Student: The target is a GFA family protein from Myxococcia.

Target sequence: MVTGSCLCGGVAFEIDGRLSPIQYCHATRCRKATGSAFAAELVALASAFRWTRGETLVTTYEAPMLREPPIYRHSFCRVCGSSLPVALDGTDFVVLHAGALDGELETRPFRHIFVAQRAPWHTITDDMPQFEEHDAADKRLSRKRQR

Starting minibinder: QPSSSSFGFSETKRQEIKFLLVMIAFYFEAAMYYIEELMEIRRRRRSSRSRDDDEDDDDEDEDEEDEEEMLTQIEYFLHKLQEALQELIRVLRQ

A model of the two together, with the target as the first chain:
Amino acid sequence: MVTGSCLCGGVAFEIDGRLSPIQYCHATRCRKATGSAFAAELVALASAFRWTRGETLVTTYEAPMLREPPIYRHSFCRVCGSSLPVALDGTDFVVLHAGALDGELETRPFRHIFVAQRAPWHTITDDMPQFEEHDAADKRLSRKRQR
Amino acid sequence: QPSSSSFGFSETKRQEIKFLLVMIAFYFEAAMYYIEELMEIRRRRRSSRSRDDDEDDDDEDEDEEDEEEMLTQIEYFLHKLQEALQELIRVLRQ
């Protein structure tokens, strides 16, 4: 069982179930929603997730659609602004930001996605595979060029 | 009458199976990526060894470090894949 919370502590939650590996999303919407070079994201089953404190403080922004579904949603604590878990549209999953989770995790990062939208001031320095969006074939080229 | 489309699983179990299959796919993708990188490193080292008797240099040391890093990643992701497969089998047997 894994727990998480916002900066002010007014919102808390838990996941009693499996966590996916973490991905780093460089999409502009992920960067703007978090204020970070990328969002460290993972998923869990919605049925394994529950709020344990402060659900009424959770606010959800629904972005204008850039494409057809899924609709991009971002949840946060309305008191402190911390990013919080949000249902992934069209699925039985909840999206989590790894930074909101407490303690050590049994899962770790495995890939970068949307690297074509990477912040111009950020350089990826790890050896993880990189994808322009979710297409694996196009981004293996950048890994090999590193050598 | 029994539903021919449900395969006898509850909705909760079907969601859990789908999640495990997604996890298996993620771990397999990661393992395959690092295995392919390892194979490329080893191909380069075989080619380098067969040229001439050049002494040690920085490229050889970097290749040793890169190979060990690839093996470390492969071991991690194959272990995670094994765990996910075992869990899937357990869920299916329920």

Tutor: Every structure and binding outcome here is predicted rather than measured.

Student: Would Q15A/I41N/F77W be a gain or a loss for binding?

Tutor: A predicted gain, so this mutant becomes the reference. Binder Phe77 touches only target Phe110, whereas the broader tryptophan also reaches Pro21, Arg108 and Pro109. Ala15 stays against target Asp92 without glutamine's hydrogen bond, and position 41 makes no lasting contact. The larger ring plausibly helps, though its effect isn't isolated.

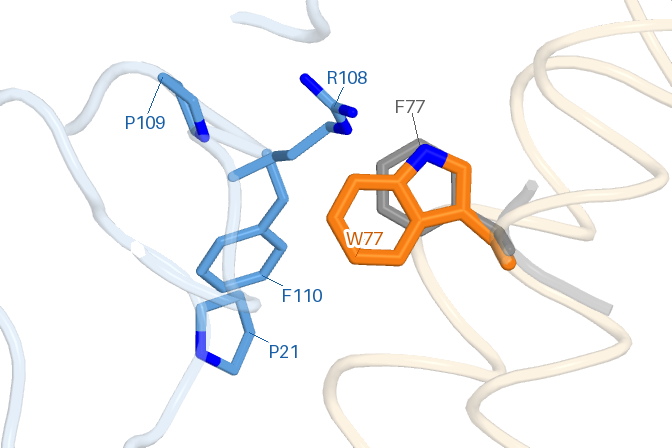
F77W beside target Pro21, Arg108, Pro109 and Phe110, with the old side chain gray, the new one orange and target residues blue. Each close-up shows one of several predicted models, with close polar atoms joined by dashes; the description keeps to bonds found in a majority of the models.

Student: Does F26W/A30Y tighten or loosen the modelled complex?

Tutor: It loosens it. Trp26 keeps target Pro21 and Phe110 but loses Ser20. Tyr30 extends beyond Phe110 to target Arg111 and Pro129, while binder Glu29 loses its salt bridge to Arg111. The extra bulk may crowd that pairing.

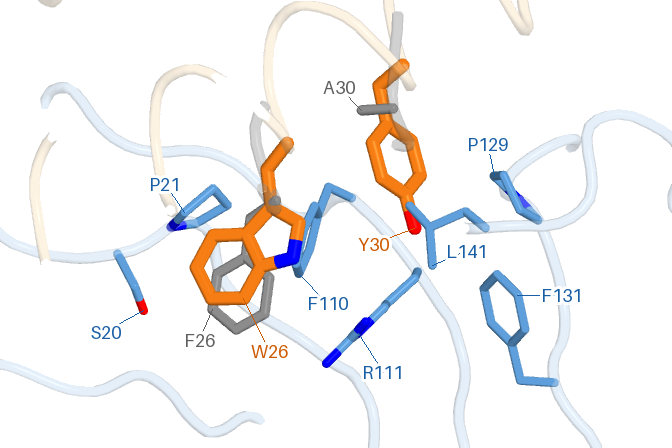
F26W/A30Y near target Ser20, Pro21, Phe110, Arg111 and Pro129.

Student: What is the net effect of E16V/A30D/E37M?

Tutor: Essentially none is predicted, so the reference stays. Val16 still rests on target Leu45 and Asp30 on Phe110, while position 37 grazes target Asp127 instead of Arg143. Binder Glu29 loses its bridge, but Tyr27 gains a hydrogen bond to target Arg18, perhaps compensating.

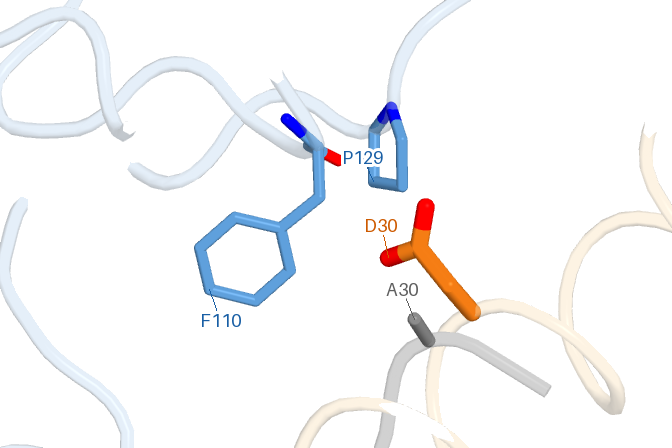
A30D beside target Phe110 and Pro129.

Student: Would T72D/E87D strengthen the binder's grip?

Tutor: Yes, in the prediction, and this is the new reference. Glu87 merely lies against target Arg18, whereas Asp87 forms a salt bridge, suggesting the shorter acid places its charge better. Position 72 has no stable partner. Binder Tyr27 also gains a hydrogen bond to target Arg18, and Glu36 a bridge to target Arg140.

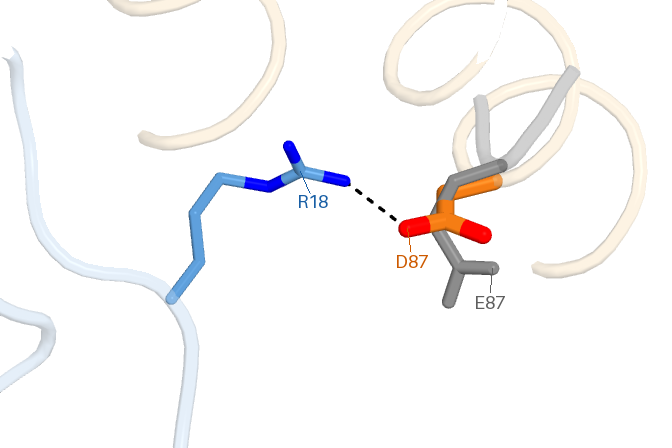
E87D beside target Arg18.

Student: Is E29R/Y34R/D87R beneficial, detrimental or neutral?

Tutor: Detrimental, as modelled. Arginines at 29 and 87 give up salt bridges to target Arg111 and Arg18. Arg29 pairs with target Asp135 instead, and Arg34 with Asp127, which the tyrosine only brushed. These new pairs apparently cannot replace the old ones.

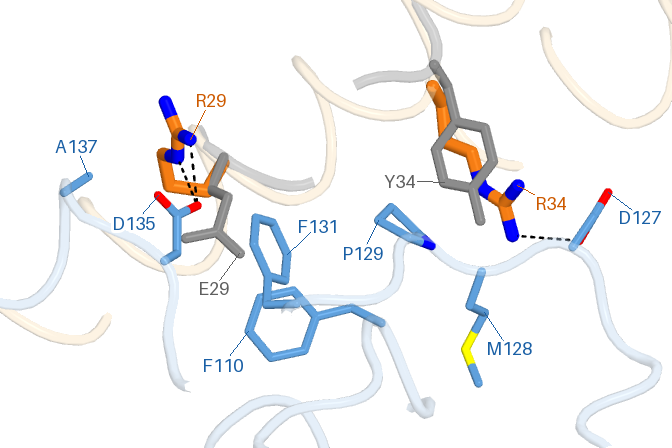
E29R/Y34R near target Asp127, Met128, Phe131 and Asp135.

Student: Is K18R/F19G/D54A a gain or a loss?

Tutor: A computed loss. Binder Phe19 nestles against target Arg18, Val43, Ala44, Leu45 and Phe93, a largely hydrophobic patch that glycine cannot cover. That probably outweighs the salt bridge from the binder's new Arg18 to target Asp92. Position 54 sits in a loop with no lasting contact.

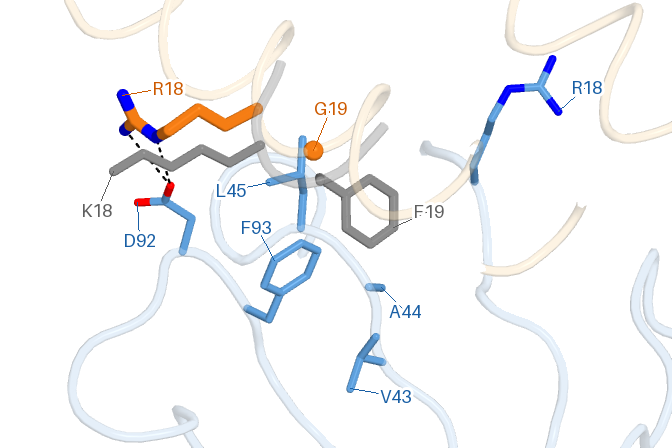
F19G/K18R near target Arg18, Val43, Ala44, Leu45, Asp92 and Phe93.

Student: Does F19Y/Y76V/W77I tighten or loosen the complex?

Tutor: It loosens the modelled complex greatly. No reliable pose emerges, so the new contacts are unknown. Tyr19 may push a hydroxyl into the hydrophobic patch, while the second helix loses two rings that lay against target Arg108, with Trp77 also covering Pro21 and Phe110. Any of these could contribute.

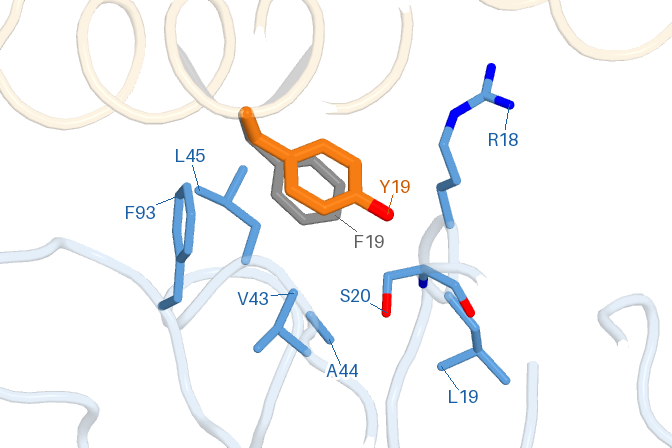
F19Y laid onto the reference pose, near target Val43, Ala44, Leu45 and Phe93.

Student: What does V22I/F26I/M70F do to binding overall?

Tutor: No net effect is predicted. Ile22 keeps target Phe93, and Ile26 keeps Pro21 and Phe110, though not Ser20, so position 26 may not need a ring. Phe70 just skims target Asp127, where methionine had no steady contact. The reference stands.

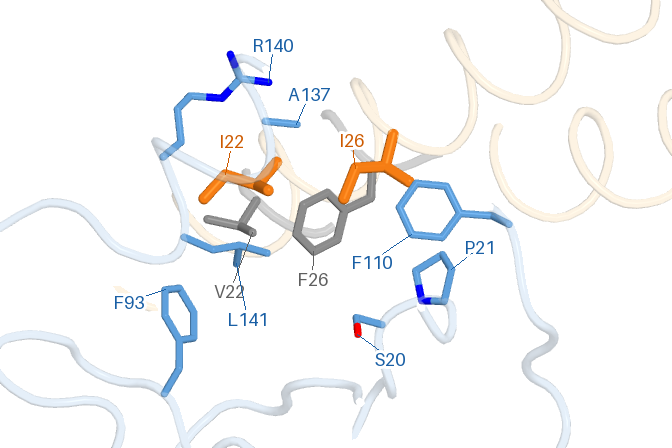
F26I/V22I near target Ser20, Pro21, Phe93 and Phe110.

Student: Would A15G/E29Q/E83L strengthen the grip?

Tutor: No, the predicted grip weakens. Gln29 stays against target Phe131 but reduces the Arg111 salt bridge to a hydrogen bond. Gly15 loses most of its contact with target Asp92, and position 83 its faint touch on Arg18. Lost charge pairing and glycine's poor fit in helices are both plausible causes.

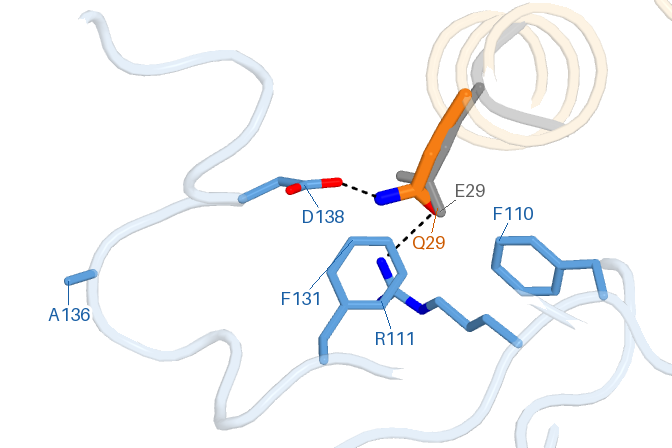
E29Q beside target Phe110, Arg111 and Phe131.

Student: Which label suits D61A/E62R: beneficial, detrimental or neutral?

Tutor: Neutral, by prediction. Position 61 has no regular partner, and Glu62 only grazes target Arg145 and Arg147. Arg62 loses that contact, but there seems little to lose.

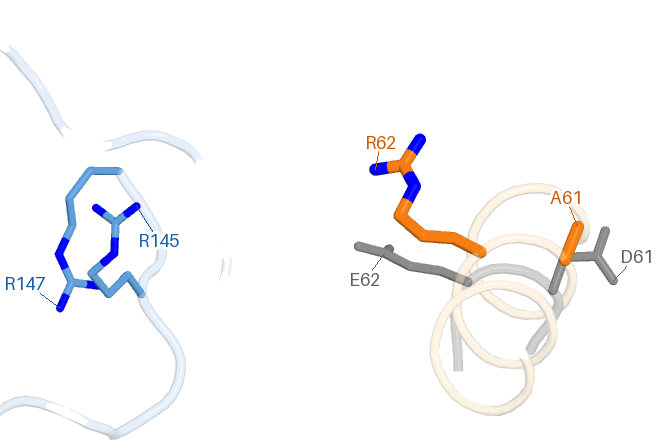
E62R/D61A near target Arg145 and Arg147.

Student: Would Y27A/D66A/M70I bring a gain or a loss?

Tutor: A predicted loss. Ala27 replaces neither tyrosine's hydrogen bond to target Arg18 nor its packing against Pro21, and Ala66 drops a salt bridge to target Arg145. Either could matter. Position 70 stays without a firm contact.

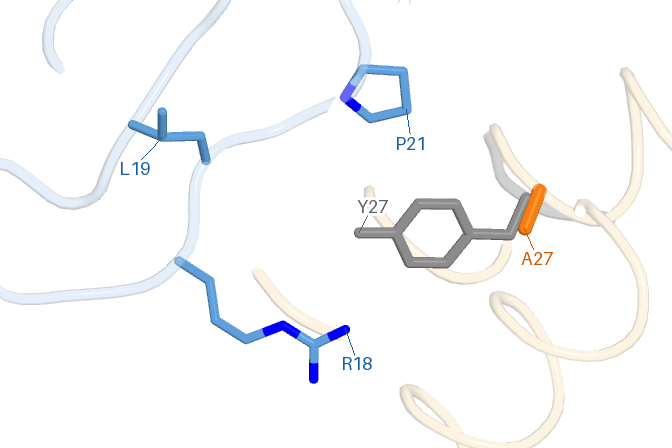
Y27A beside target Arg18, Leu19 and Pro21.

Student: Does K18R/R44W tighten or loosen the complex?

Tutor: Neither; the modelled binding is about the same. Binder Lys18 only brushes target Phe93, while arginine bridges to Asp92. Position 44 has no steady partner either way. Binder Glu36 loses its bridge to target Arg140, possibly cancelling any benefit.

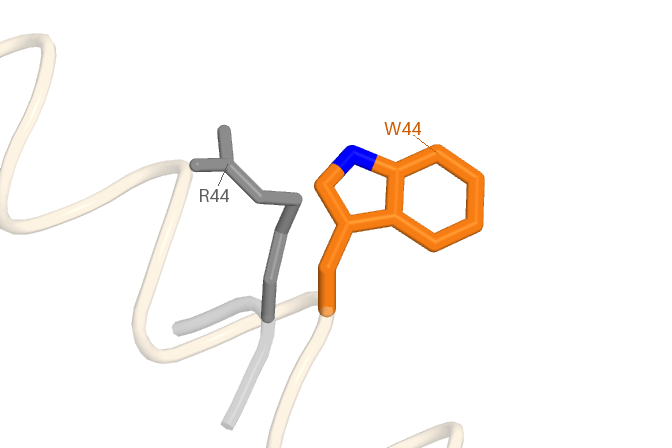
R44W, with no target residue close enough to draw.

Student: What is the net effect of F19I/M23H/Y33V?

Tutor: A large predicted loss, with no trustworthy pose to inspect. In the reference, Phe19 covers the hydrophobic patch, Met23 lies against target Arg18 and Ser20, and Tyr33 meets target Met128, Pro129 and Arg140 while hydrogen-bonding to Asp127's backbone. Changing all three probably undermines much of the first helix's binding face.

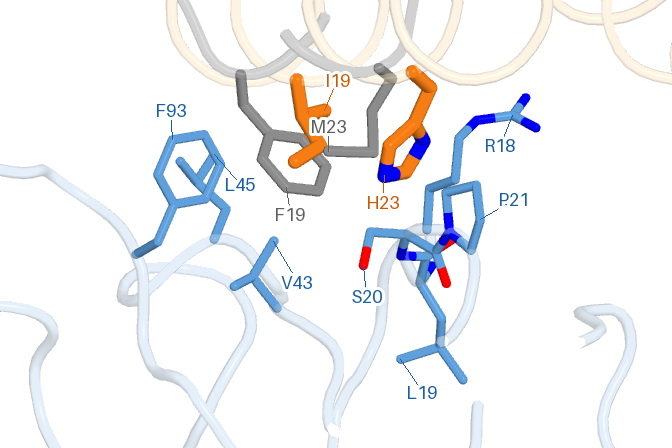
F19I/M23H near target Arg18, Ser20, Val43, Leu45 and Phe93.

Student: Would D66Q/E83Y/D87W give a firmer hold?

Tutor: No, a weaker one is expected. Salt bridges from Asp66 to target Arg145 and from Asp87 to target Arg18 both disappear. Trp87 leans on Arg18, but that seems a poor substitute for opposite charge, and Tyr83 finds no lasting partner.

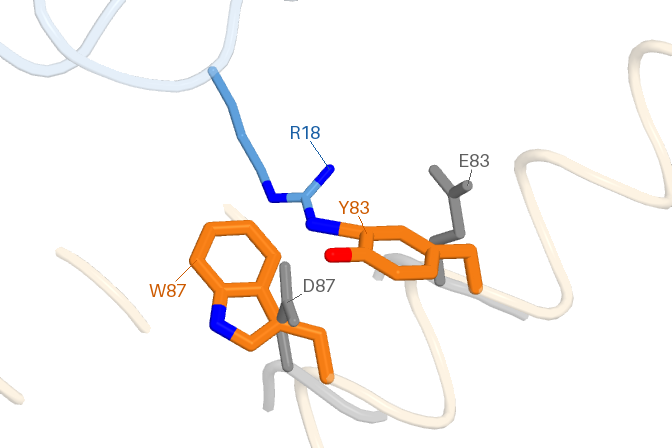
D87W/E83Y beside target Arg18.

Student: Is K80D/A84Q/D87R beneficial, detrimental or neutral?

Tutor: Strongly detrimental in the model. Arg87 puts positive charge beside target Arg18, likely turning attraction into repulsion, and Asp80 loses lysine's hydrogen bond to the backbone of target Glu106. Gln84 hydrogen-bonds to Arg18, which alanine hardly reached, but this doesn't rescue the mutant.

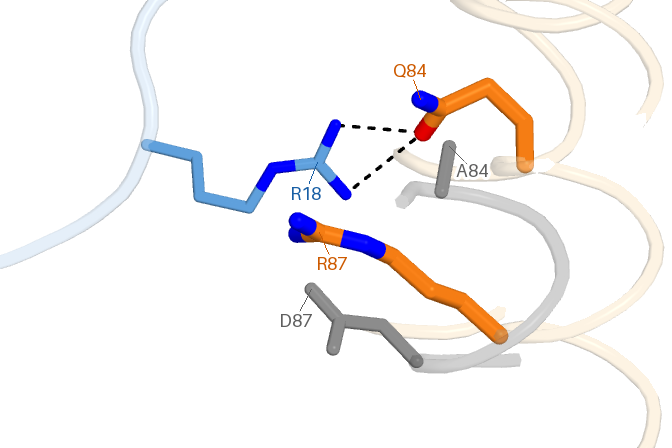
D87R/A84Q beside target Arg18.

Student: Would R44W/E62R be a gain or a loss?

Tutor: Neither, as predicted. The new side chains make no persistent target contact, and only Glu62's glancing touch on target Arg145 and Arg147 goes. Both positions appear peripheral.

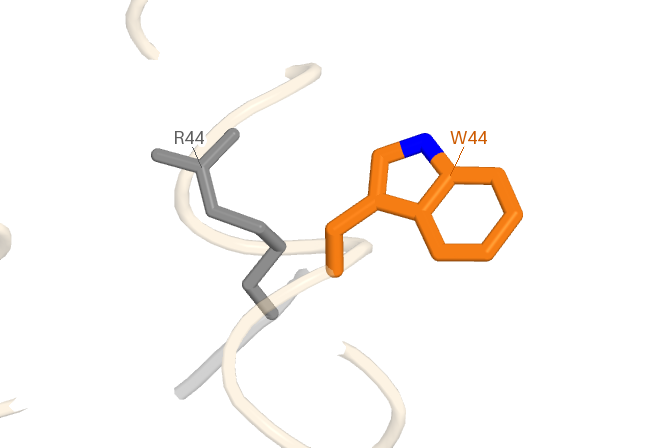
R44W, with no target residue within drawing range.

Student: Does K13Q/Y33H/E62R tighten or loosen the complex?

Tutor: Neither; computed binding barely moves. His33 keeps the hydrogen bond to target Asp127's backbone and the contact with Pro129, while losing Met128 and Arg140. A smaller polar ring seems sufficient. Gln13 and Arg62 have no steady partners.

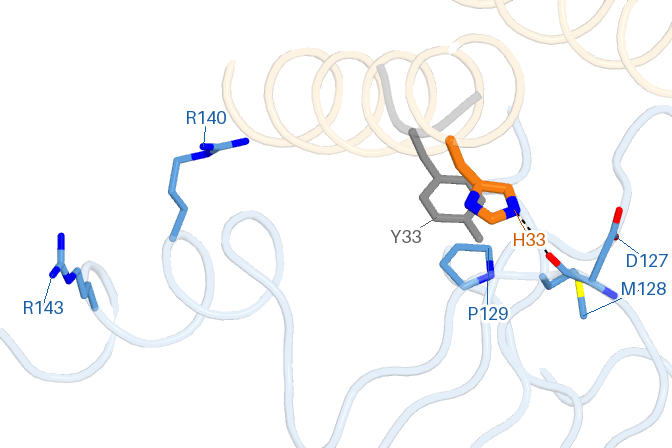
Y33H near target Asp127, Met128, Pro129 and Arg140.

Student: Which design is best overall?

Tutor: The reference carrying Q15A/I41N/T72D/F77W/E87D, which is predicted to bind far better than the start.

Final sequence: QPSSSSFGFSETKRAEIKFLLVMIAFYFEAAMYYIEELMENRRRRRSSRSRDDDEDDDDEDEDEEDEEEMLDQIEYWLHKLQEALQDLIRVLRQ

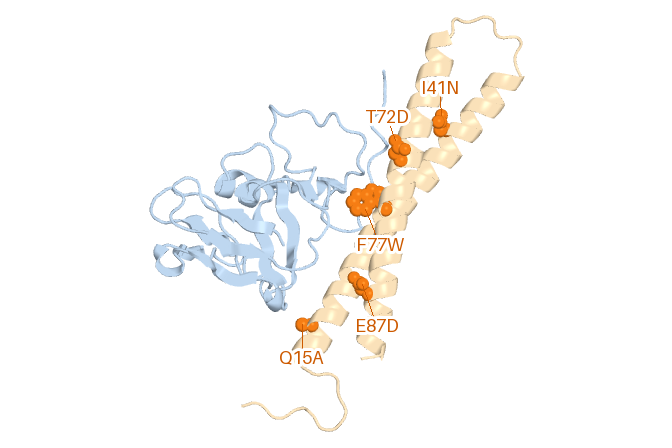
The final complex, with the target pale blue, the binder pale orange and side chains that differ from the start as orange spheres.

Student: What does this target want from a binder?

Tutor: The substitutions came in groups, so individual roles are inferences. On the binder's first helix, the predictions favor phenylalanine at 19 for the target patch around Val43, Leu45 and Phe93, with hydrophobic side chains at 22, 23 and 26. They favor hydrogen-bonding rings at 27 and 33, facing target Arg18 and the Asp127 backbone. On the second helix, Trp77 spans target Pro21, Arg108 and Phe110.

Around this core, they favor acids facing the target's arginines, especially Asp87 for Arg18, with Glu29 for Arg111 and Asp66 for Arg145. Binder positions 13, 44, 61 and 62 appear tolerant. The predictions argue against replacing Phe19, enlarging 26 and 30 together, stripping away several interface rings, or putting positive charge at 87.